Nanobody changes at the surface of Pseudomonas YjhB

The target was YjhB, a NUDIX family ADP-ribose pyrophosphatase from Pseudomonas.

Target sequence: MRVRKSARLLVVSPARRILLFRFAHASGALNGSSYWATPGGAVEEGETFASAALRELLEETGIRAPSLGEPVGFRRFEMRMSDGEVVEALEHYFYVRAATEEVCNSLWTTEERAVIAEHRWWTLDDLPLSEETIWPERLTEMVARALAA

Starting nanobody (VHH) sequence: QVQLVESGGGSVQAGGSLRLSCAASGSTISNYDMAWFRQAPGKGREGVAVIAIRVNRADAVKGRFTISQDNAKNTLYLQMNSLKPEDTAMYYCAALKKGLPSYNLDDTDLVLYWGQGTQVTVSS

In silico complex, binder last:
């Protein structure tokens, strides 16, 4: 099984809200699926997890950060890609304090524009109350640990 | 509505392997999250594996069983390796509503359609 390394971002605003994207697939192996997930993406050849996190942060939100701290969370699980391949996902989560709640989508790929239906800044208290699928599971706990550190 | 027909069951010695297939008709399996369940004699039906956006397996079969699907053939598979006598059960293909918020493998209330089952018997 192929290992897919990903960097994910816990982007928290001054209002203590976390940024999630809602993905809604209208084609491919994931057709009919809808879920909220953190910003992030695959680690590319020649990147570290941290450099991939900085790149994905800029590409998906427009936020520039000079550096990131150590990862605040880790996930390993099996996932199905939109092409139908099942991979072992290895995720590192990085905490980012955003200066505002502005999200710039000018660098989104054609595929991202097709599947990202919306973004939302979620109040941390609302996350466990939602009936929608939100990933990672136990996101509120991961953010609380990052804030406490 | 989808109809599900399992095949590939049978008898095998412990340590052996079997591959189960679930052929679907009436609808495409890409419209569902797909799963395998099993029921041993005298026990309730339990989840074995689910393939959705995430793939999940019962602890008892982790590392031994692999769930997969081929959307072009409209078929779900379960590769069962290192079989043990406690794997003896009727195995059921199941179609679940896509995008459910949880993958509790023991929650049969999430299943929309069941197959008829195929028997797997593992002798020591």
């Amino acid at each position: 099984m192929r290992v897919r390394k990903s960097a994910r971002l816990l982007v928290v605003s001054p209002a203590r809200r976390i940024l999630l994207f809602r993905f809604a697939h209208a084609s491919g192996a994931l057709n009919g699926s809808s879920y909220w997930a953190t910003p992030g993406g695959a680690v590319e050849e020649g990147e570290t997890f941290a450099s991939a996190a900085l790149r994905e942060l800029l590409e998906e939100t427009g936020i520039r950060a000079p550096s990131l701290g150590e990862p605040v969370g880790f996930r390993r699980f099996e996932m199905r890609m939109s092409d139908g391949e099942v991979v072992e996902a290895l995720e590192h989560y990085f905490y980012v304090r955003a200066a505002t709640e502005e999200v710039c989508n000018s660098l989104w790929t054609t595929e991202e524009r097709a599947v990202i239906a919306e973004h939302r800044w979620w109040t941390l208290d609302d996350l466990p109350l939602s009936e929608e699928t939100i990933w990672p599971e136990r996101l509120t706990e991961m953010v609380a640990r990052a804030l406490a550190a | 509505q989808v109809q599900l027909v399992e095949s590939g069951g049978g008898s095998v010695q412990a340590g052996g392997s079997l591959r189960l297939s679930c052929a679907a008709s009436g609808s495409t399996i890409s419209n569902y999250d797909m799963a395998w369940f099993r029921q041993a004699p005298g026990k309730g039906r339990e989840g074995v594996a689910v393939i959705a956006i995430r793939v999940n397996r019962a602890d008892a079969v982790k590392g031994r069983f692999t769930i997969s699907q081929d959307n072009a053939k409209n078929t779900l598979y379960l590769q069962m390796n290192s079989l043990k006598p406690e794997d003896t059960a009727m195995y059921y293909c199941a179609a679940l509503k896509k995008g459910l918020p949880s993958y509790n493998l023991d929650d049969t209330d999430l299943v929309l359609y069941w197959g008829q089952g195929t028997q797997v018997t593992v002798s020591s």

The site on the target took in strand residues G32 to Y35, F77 to R80 and V86, along with loop residues G28 to N31, E131 to T133, W135 and E137. Residues were numbered sequentially along each chain, without an antibody numbering scheme. Every structure and every effect on binding came from computational prediction, and none was measured. Each step was built on and compared with the best design so far, called the reference, which at first was the starting nanobody.

Step 1 was G99N in CDR3, where the glycine backbone hydrogen bonded to target T133. The modelled interaction got stronger, and this design became the reference. N99 kept that bond, lay against target S33 and S34, and hydrogen bonded to the S34 backbone, while binder K98 lost its bond to the backbone of target N31. A small polar side chain probably helped by reaching a strand that glycine had left unused.

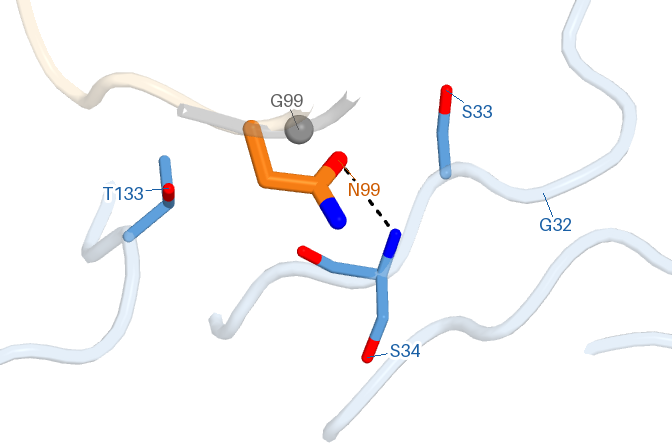
G99N beside target G32, S33, S34 and T133, with the old residue in gray, the new one in orange and the target in blue. Each close-up shows one of several predicted models, with close polar atoms joined by dashes; the description keeps to bonds found in a majority of the models.

Step 2 tried R54F+P101I. In CDR2, R54 rested on target F77 and W135 and formed a salt bridge with E137, close to the like charge of R75. In CDR3, P101 leaned on target T133. The pair was predicted to weaken binding greatly. The nanobody could not be placed reliably, so there were no new contacts to read and neither change could be singled out.

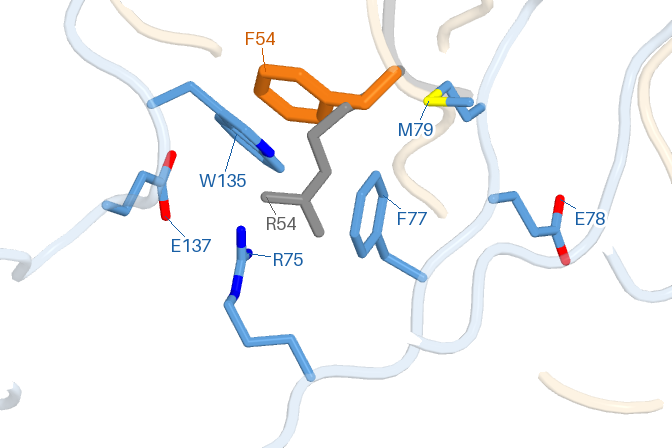
R54F among target R75, F77, W135 and E137.

Step 3 made I51L+R57G in CDR2. I51 sat against target R80, and R57 formed a salt bridge with target E78. This design was expected to be a weaker binder, and its position on the target was uncertain. Glycine cannot make the salt bridge, which was a plausible cost, although the different branching of leucine may also have mattered.

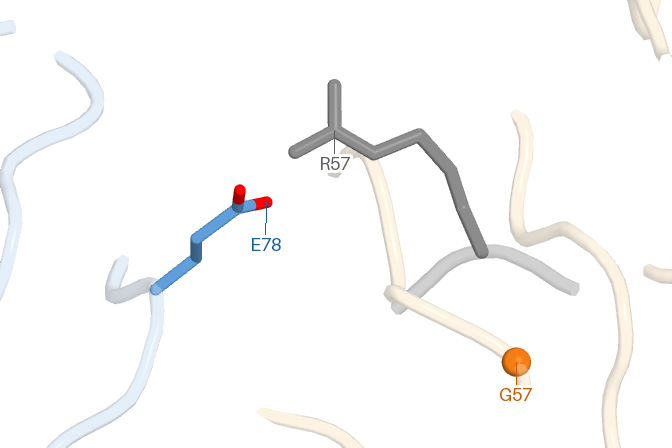
R57G next to target E78.

Step 4 was I53N+R57N. Binder I53, in CDR2, touched target S33 and Y35 and shared a backbone hydrogen bond with target R80, while R57 paired with target E78. The modelled interaction became much weaker, with no dependable bound arrangement. Neutral amides had replaced both a hydrophobic contact and a charge partner, and either loss could have contributed.

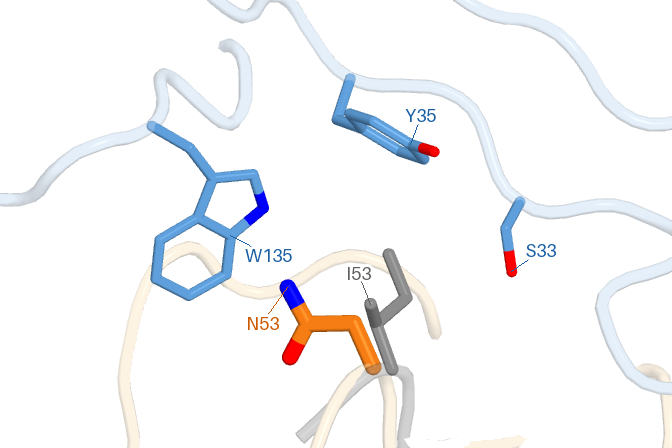
I53N laid onto the reference pose, with target S33, Y35 and W135.

Step 5 introduced T108V at a CDR3 position that had no lasting contact with the target. Predicted binding stayed about the same, and the change was not kept. The valine also stayed clear of the target, which probably explained the indifference. Elsewhere, binder I53 gained contact with target L30 and the backbone of binder L100 bonded to target T133, without evident benefit.

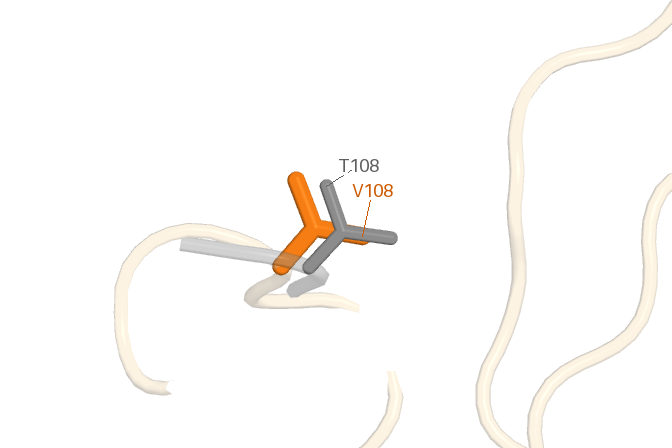
T108V, with no target residue near enough to draw.

Step 6 combined V55I+N99G. V55, in CDR2, paired backbone to backbone with target E78 and touched V86, while N99 contacted target S33, S34 and T133. The changes were predicted to weaken binding, and the complex was too uncertain to inspect. Undoing the gain from step 1 was the simplest explanation, leaving the effect of isoleucine unknown.

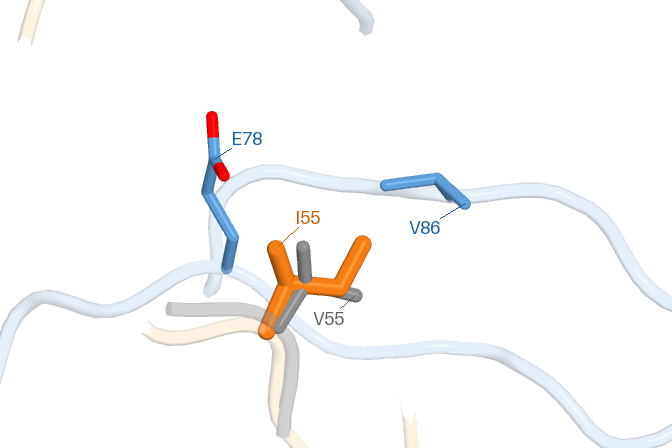
V55I with target E78 and V86.

Step 7 tried R54I+V55L. The arginine lay on target F77 and W135 and bridged to E137, and the valine met target E78 and V86. The modelled interaction was essentially unchanged, so the reference stood. I54 retained both aromatic contacts without the salt bridge, and L55 kept the valine's contacts while also reaching target R80. Position 54 therefore seemed not to require a charge, perhaps because losing the attraction to target E137 was offset by relief from target R75.

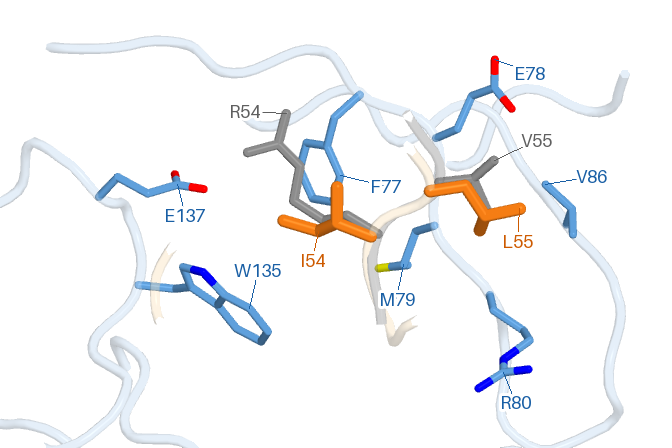
R54I+V55L against target F77, E78, R80, V86, W135 and E137.

Step 8 was L100Y in CDR3, where the leucine only grazed target T133. The design was expected to bind about as well as the reference and was set aside. Tyrosine made the same marginal contact, suggesting that its ring and hydroxyl found little to engage.

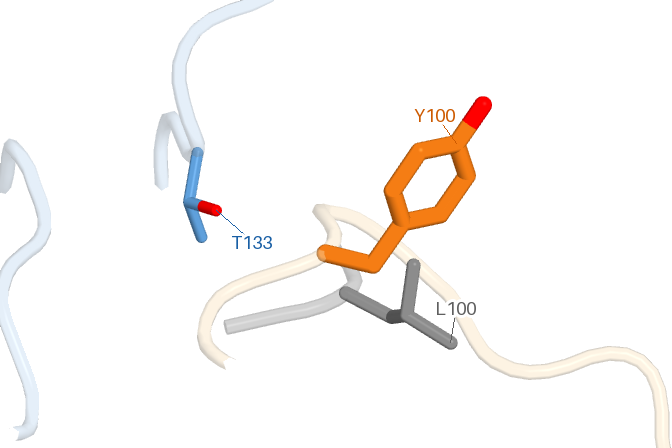
L100Y near target T133.

Step 9 made R54D+N99L, replacing the arginine at target F77, W135 and E137 and the asparagine at target S33, S34 and T133. A much weaker binder was predicted, with no trustworthy placement. Aspartate may have suited the aromatic patch poorly and repelled target E137, and a leucine side chain could not hydrogen bond to target S34. The two effects were not separated.

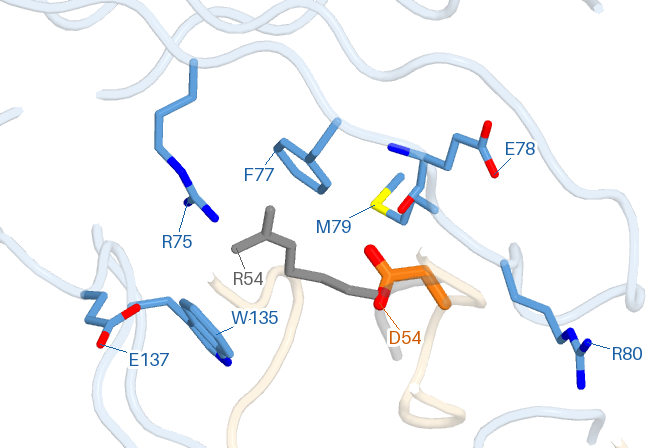
R54D among target R75, F77, W135 and E137.

Step 10 tested I53N alone, at the residue that lay against target S33 and Y35 and paired with the R80 backbone. The modelled interaction got much weaker, and the binding geometry was unresolved. This change was thus enough to produce a loss like that in step 4 even with binder R57 present. A polar amide was probably a poor substitute for hydrocarbon beside the ring of target Y35.

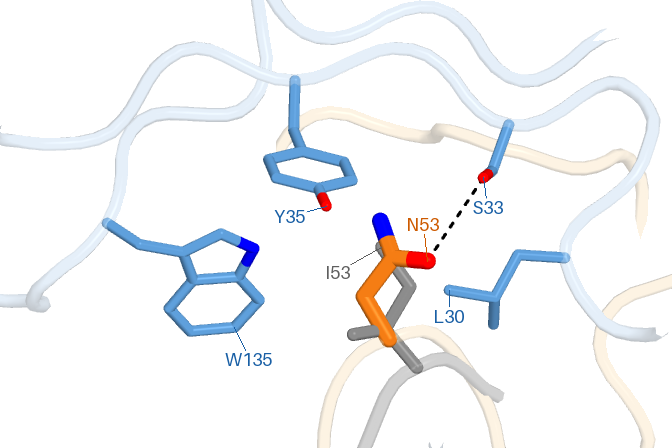
I53N with target L30, S33, Y35 and W135.

Step 11 was I53V+V55D. The old residues bonded to the target backbone at R80 and E78, with I53 touching target S33 and Y35 and V55 touching target V86. Binding was predicted to weaken sharply, and no reliable complex emerged. Aspartate would have put a negative charge near acidic E78 and nonpolar V86 of the target, though the shorter side chain at binder position 53 may have cost something too.

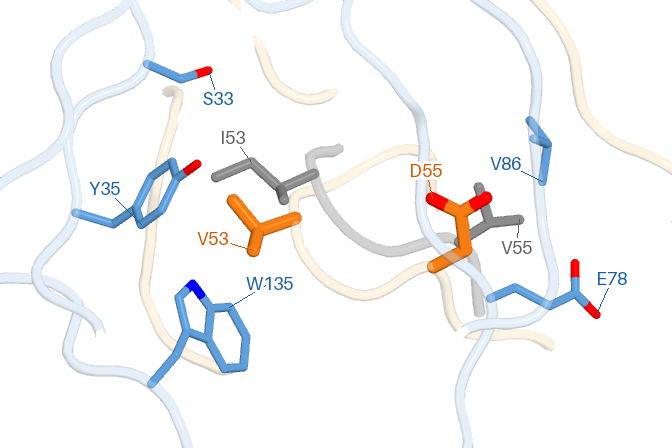
I53V+V55D laid onto the reference pose, with target S33, Y35, E78, V86 and W135.

Step 12 introduced I53P, again replacing the isoleucine that met target S33, Y35 and the R80 backbone. This was expected to be a far weaker binder, and its contacts could not be assigned. Proline restricts the backbone and has no amide hydrogen, so it may have distorted CDR2 in this sequence.

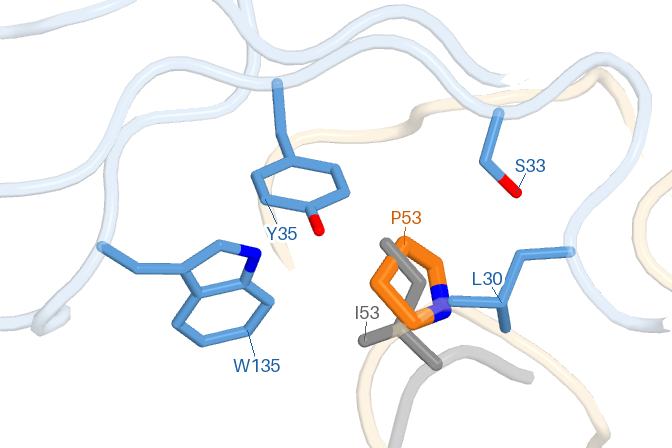
I53P with target L30, S33, Y35 and W135.

Step 13 combined R54F+N99F. R54 contacted target F77, W135 and E137, and N99 lay along target S33 and S34 with its backbone bonded to T133. The modelled interaction weakened greatly, leaving the pose in doubt. Both designs containing F54 had now fared badly, possibly because the ring was too bulky, but each carried a second change. Here that change removed the asparagine's hydrogen bonding amide.

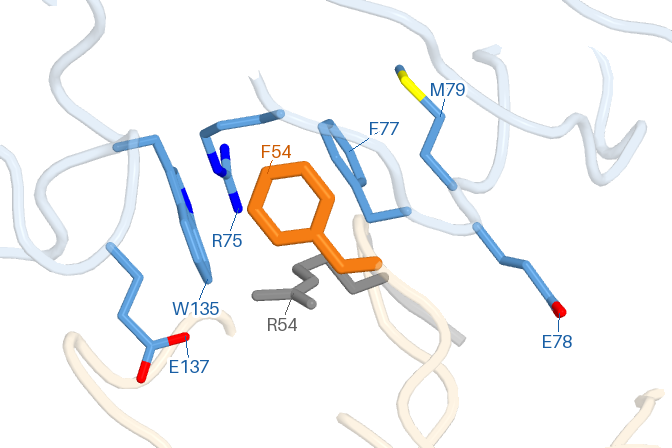
R54F beside target R75, F77, W135 and E137.

Step 14 tried I53R+N99S, at the residues touching target S33 and Y35, and target S33 and S34, respectively. The pair was predicted to weaken binding severely and gave no clear docking position. A long, charged arginine may have fitted badly by target Y35, and serine may have been too short to reproduce the asparagine's bond.

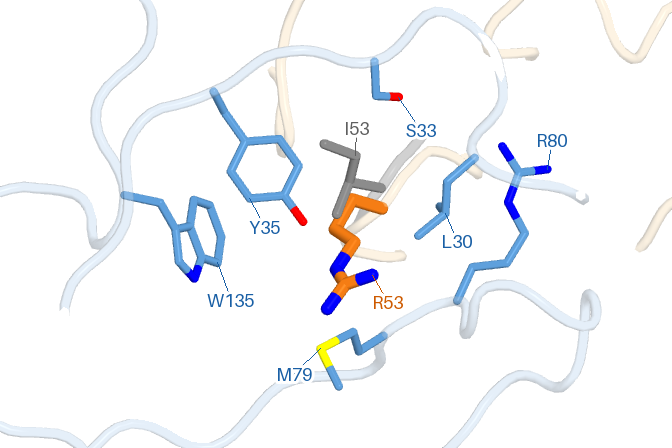
I53R among target L30, S33, Y35, R80 and W135.

Step 15 was S30N+R54V. S30, in CDR1, brushed target N31, while R54 lay on target F77 and W135 near both R75 and E137. The design was expected to be a stronger binder and became the reference, carrying G99N with it. V54 kept the aromatic contacts, N30 lightly touched target G28, A29, N31 and R80, and binder N99 gained a hydrogen bond to the backbone of target G32. Valine plausibly covered the rings without bringing a positive charge near target R75, but the gain could not be assigned to either change alone.

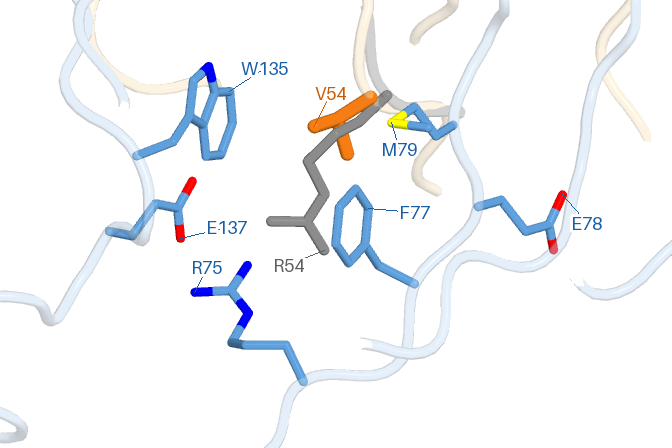
R54V with target R75, F77, W135 and E137.

Step 16 made I53T+V55L. The isoleucine contacted target S33, Y35 and R80, and the valine contacted target E78 and V86. The modelled interaction became much weaker, without a credible bound structure. Since L55 had been tolerated in step 7, the smaller, more polar threonine was the likelier cause, although the surrounding sequence differed.

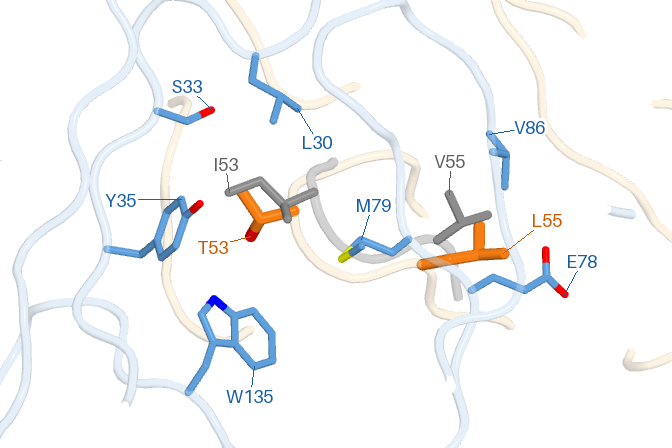
I53T+V55L laid onto the reference pose, with target S33, Y35, E78, V86 and W135.

Step 17 tried A52G+I53P in CDR2. Both old residues hydrogen bonded to target R80 through their backbones, and I53 also touched target S33 and Y35. The pair was predicted to strengthen binding greatly, and this design became the reference. G52 gave up its bond and only skimmed target L30 and R80, whereas P53 kept its own bond and sat against target Y35 and W135. Binder N30 gained a bond to the backbone of target A29, binder Y103 met target W135, and binder N99 lost its bond to target T133. Given the loss with I53P in step 12, a flexible glycine may have let the loop accommodate the rigid ring. However, A52G was never tried alone, and S30N+R54V had also been added since then.

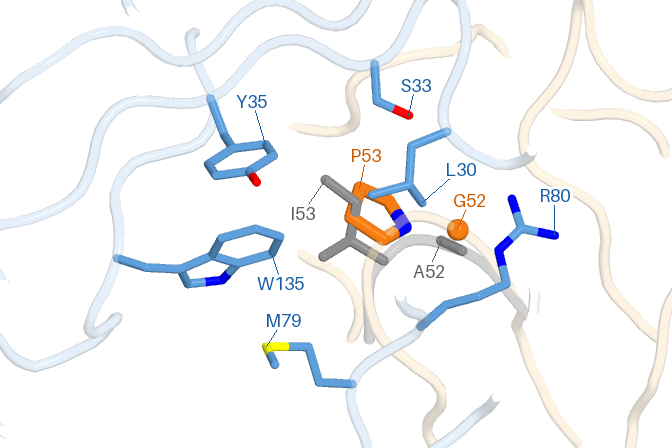
A52G+I53P among target L30, S33, Y35, R80 and W135.

The best design overall was that of step 17, S30N+A52G+I53P+R54V+G99N, which was expected to be a far stronger binder than the starting nanobody.

Final sequence: QVQLVESGGGSVQAGGSLRLSCAASGSTINNYDMAWFRQAPGKGREGVAVIGPVVNRADAVKGRFTISQDNAKNTLYLQMNSLKPEDTAMYYCAALKKNLPSYNLDDTDLVLYWGQGTQVTVSS

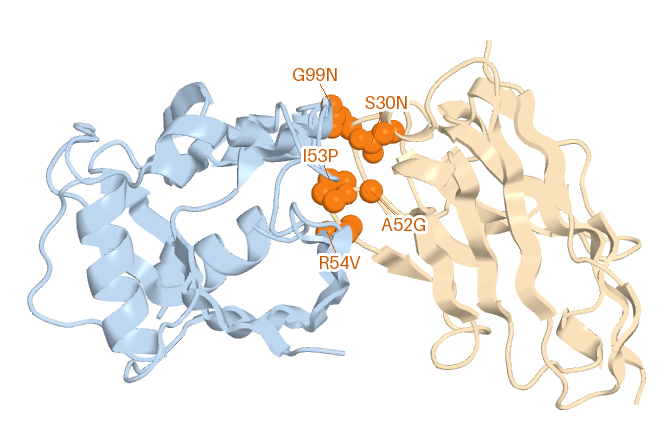
The whole final complex, with the target in pale blue, the binder in pale orange and the side chains that differ from the start as orange spheres.

The predictions favored a binder whose CDR2 ran along the target strand, with the backbones of positions 53 and 55 bonded to target R80 and E78. Compact nonpolar side chains suited this stretch: P53 on target Y35 and W135, V54 on target F77 and W135, and V55 on target E78 and V86. Proline was favored only in the design that also had G52, N30 and V54. On either side, binder I51 lay against target R80 and binder R57 supplied a positive partner for target E78.

Outside CDR2, the favored design used small amides to bond to the target backbone, with N99 reaching target G32 and S34 and N30 reaching target A29. CDR3 added K98 against target G32 and S33, P101 against target E131, Y103 against target W135, and a backbone bond from L100 to target T133. The side chain changes tried at binder positions 100 and 108 offered no predicted gain.

The clearest things to avoid were a polar residue at binder position 53, or proline there without its accompanying changes. With less certainty, because they came from paired changes, the predictions also disfavored aspartate at 54 or 55, phenylalanine at 54, and giving up R57 or N99.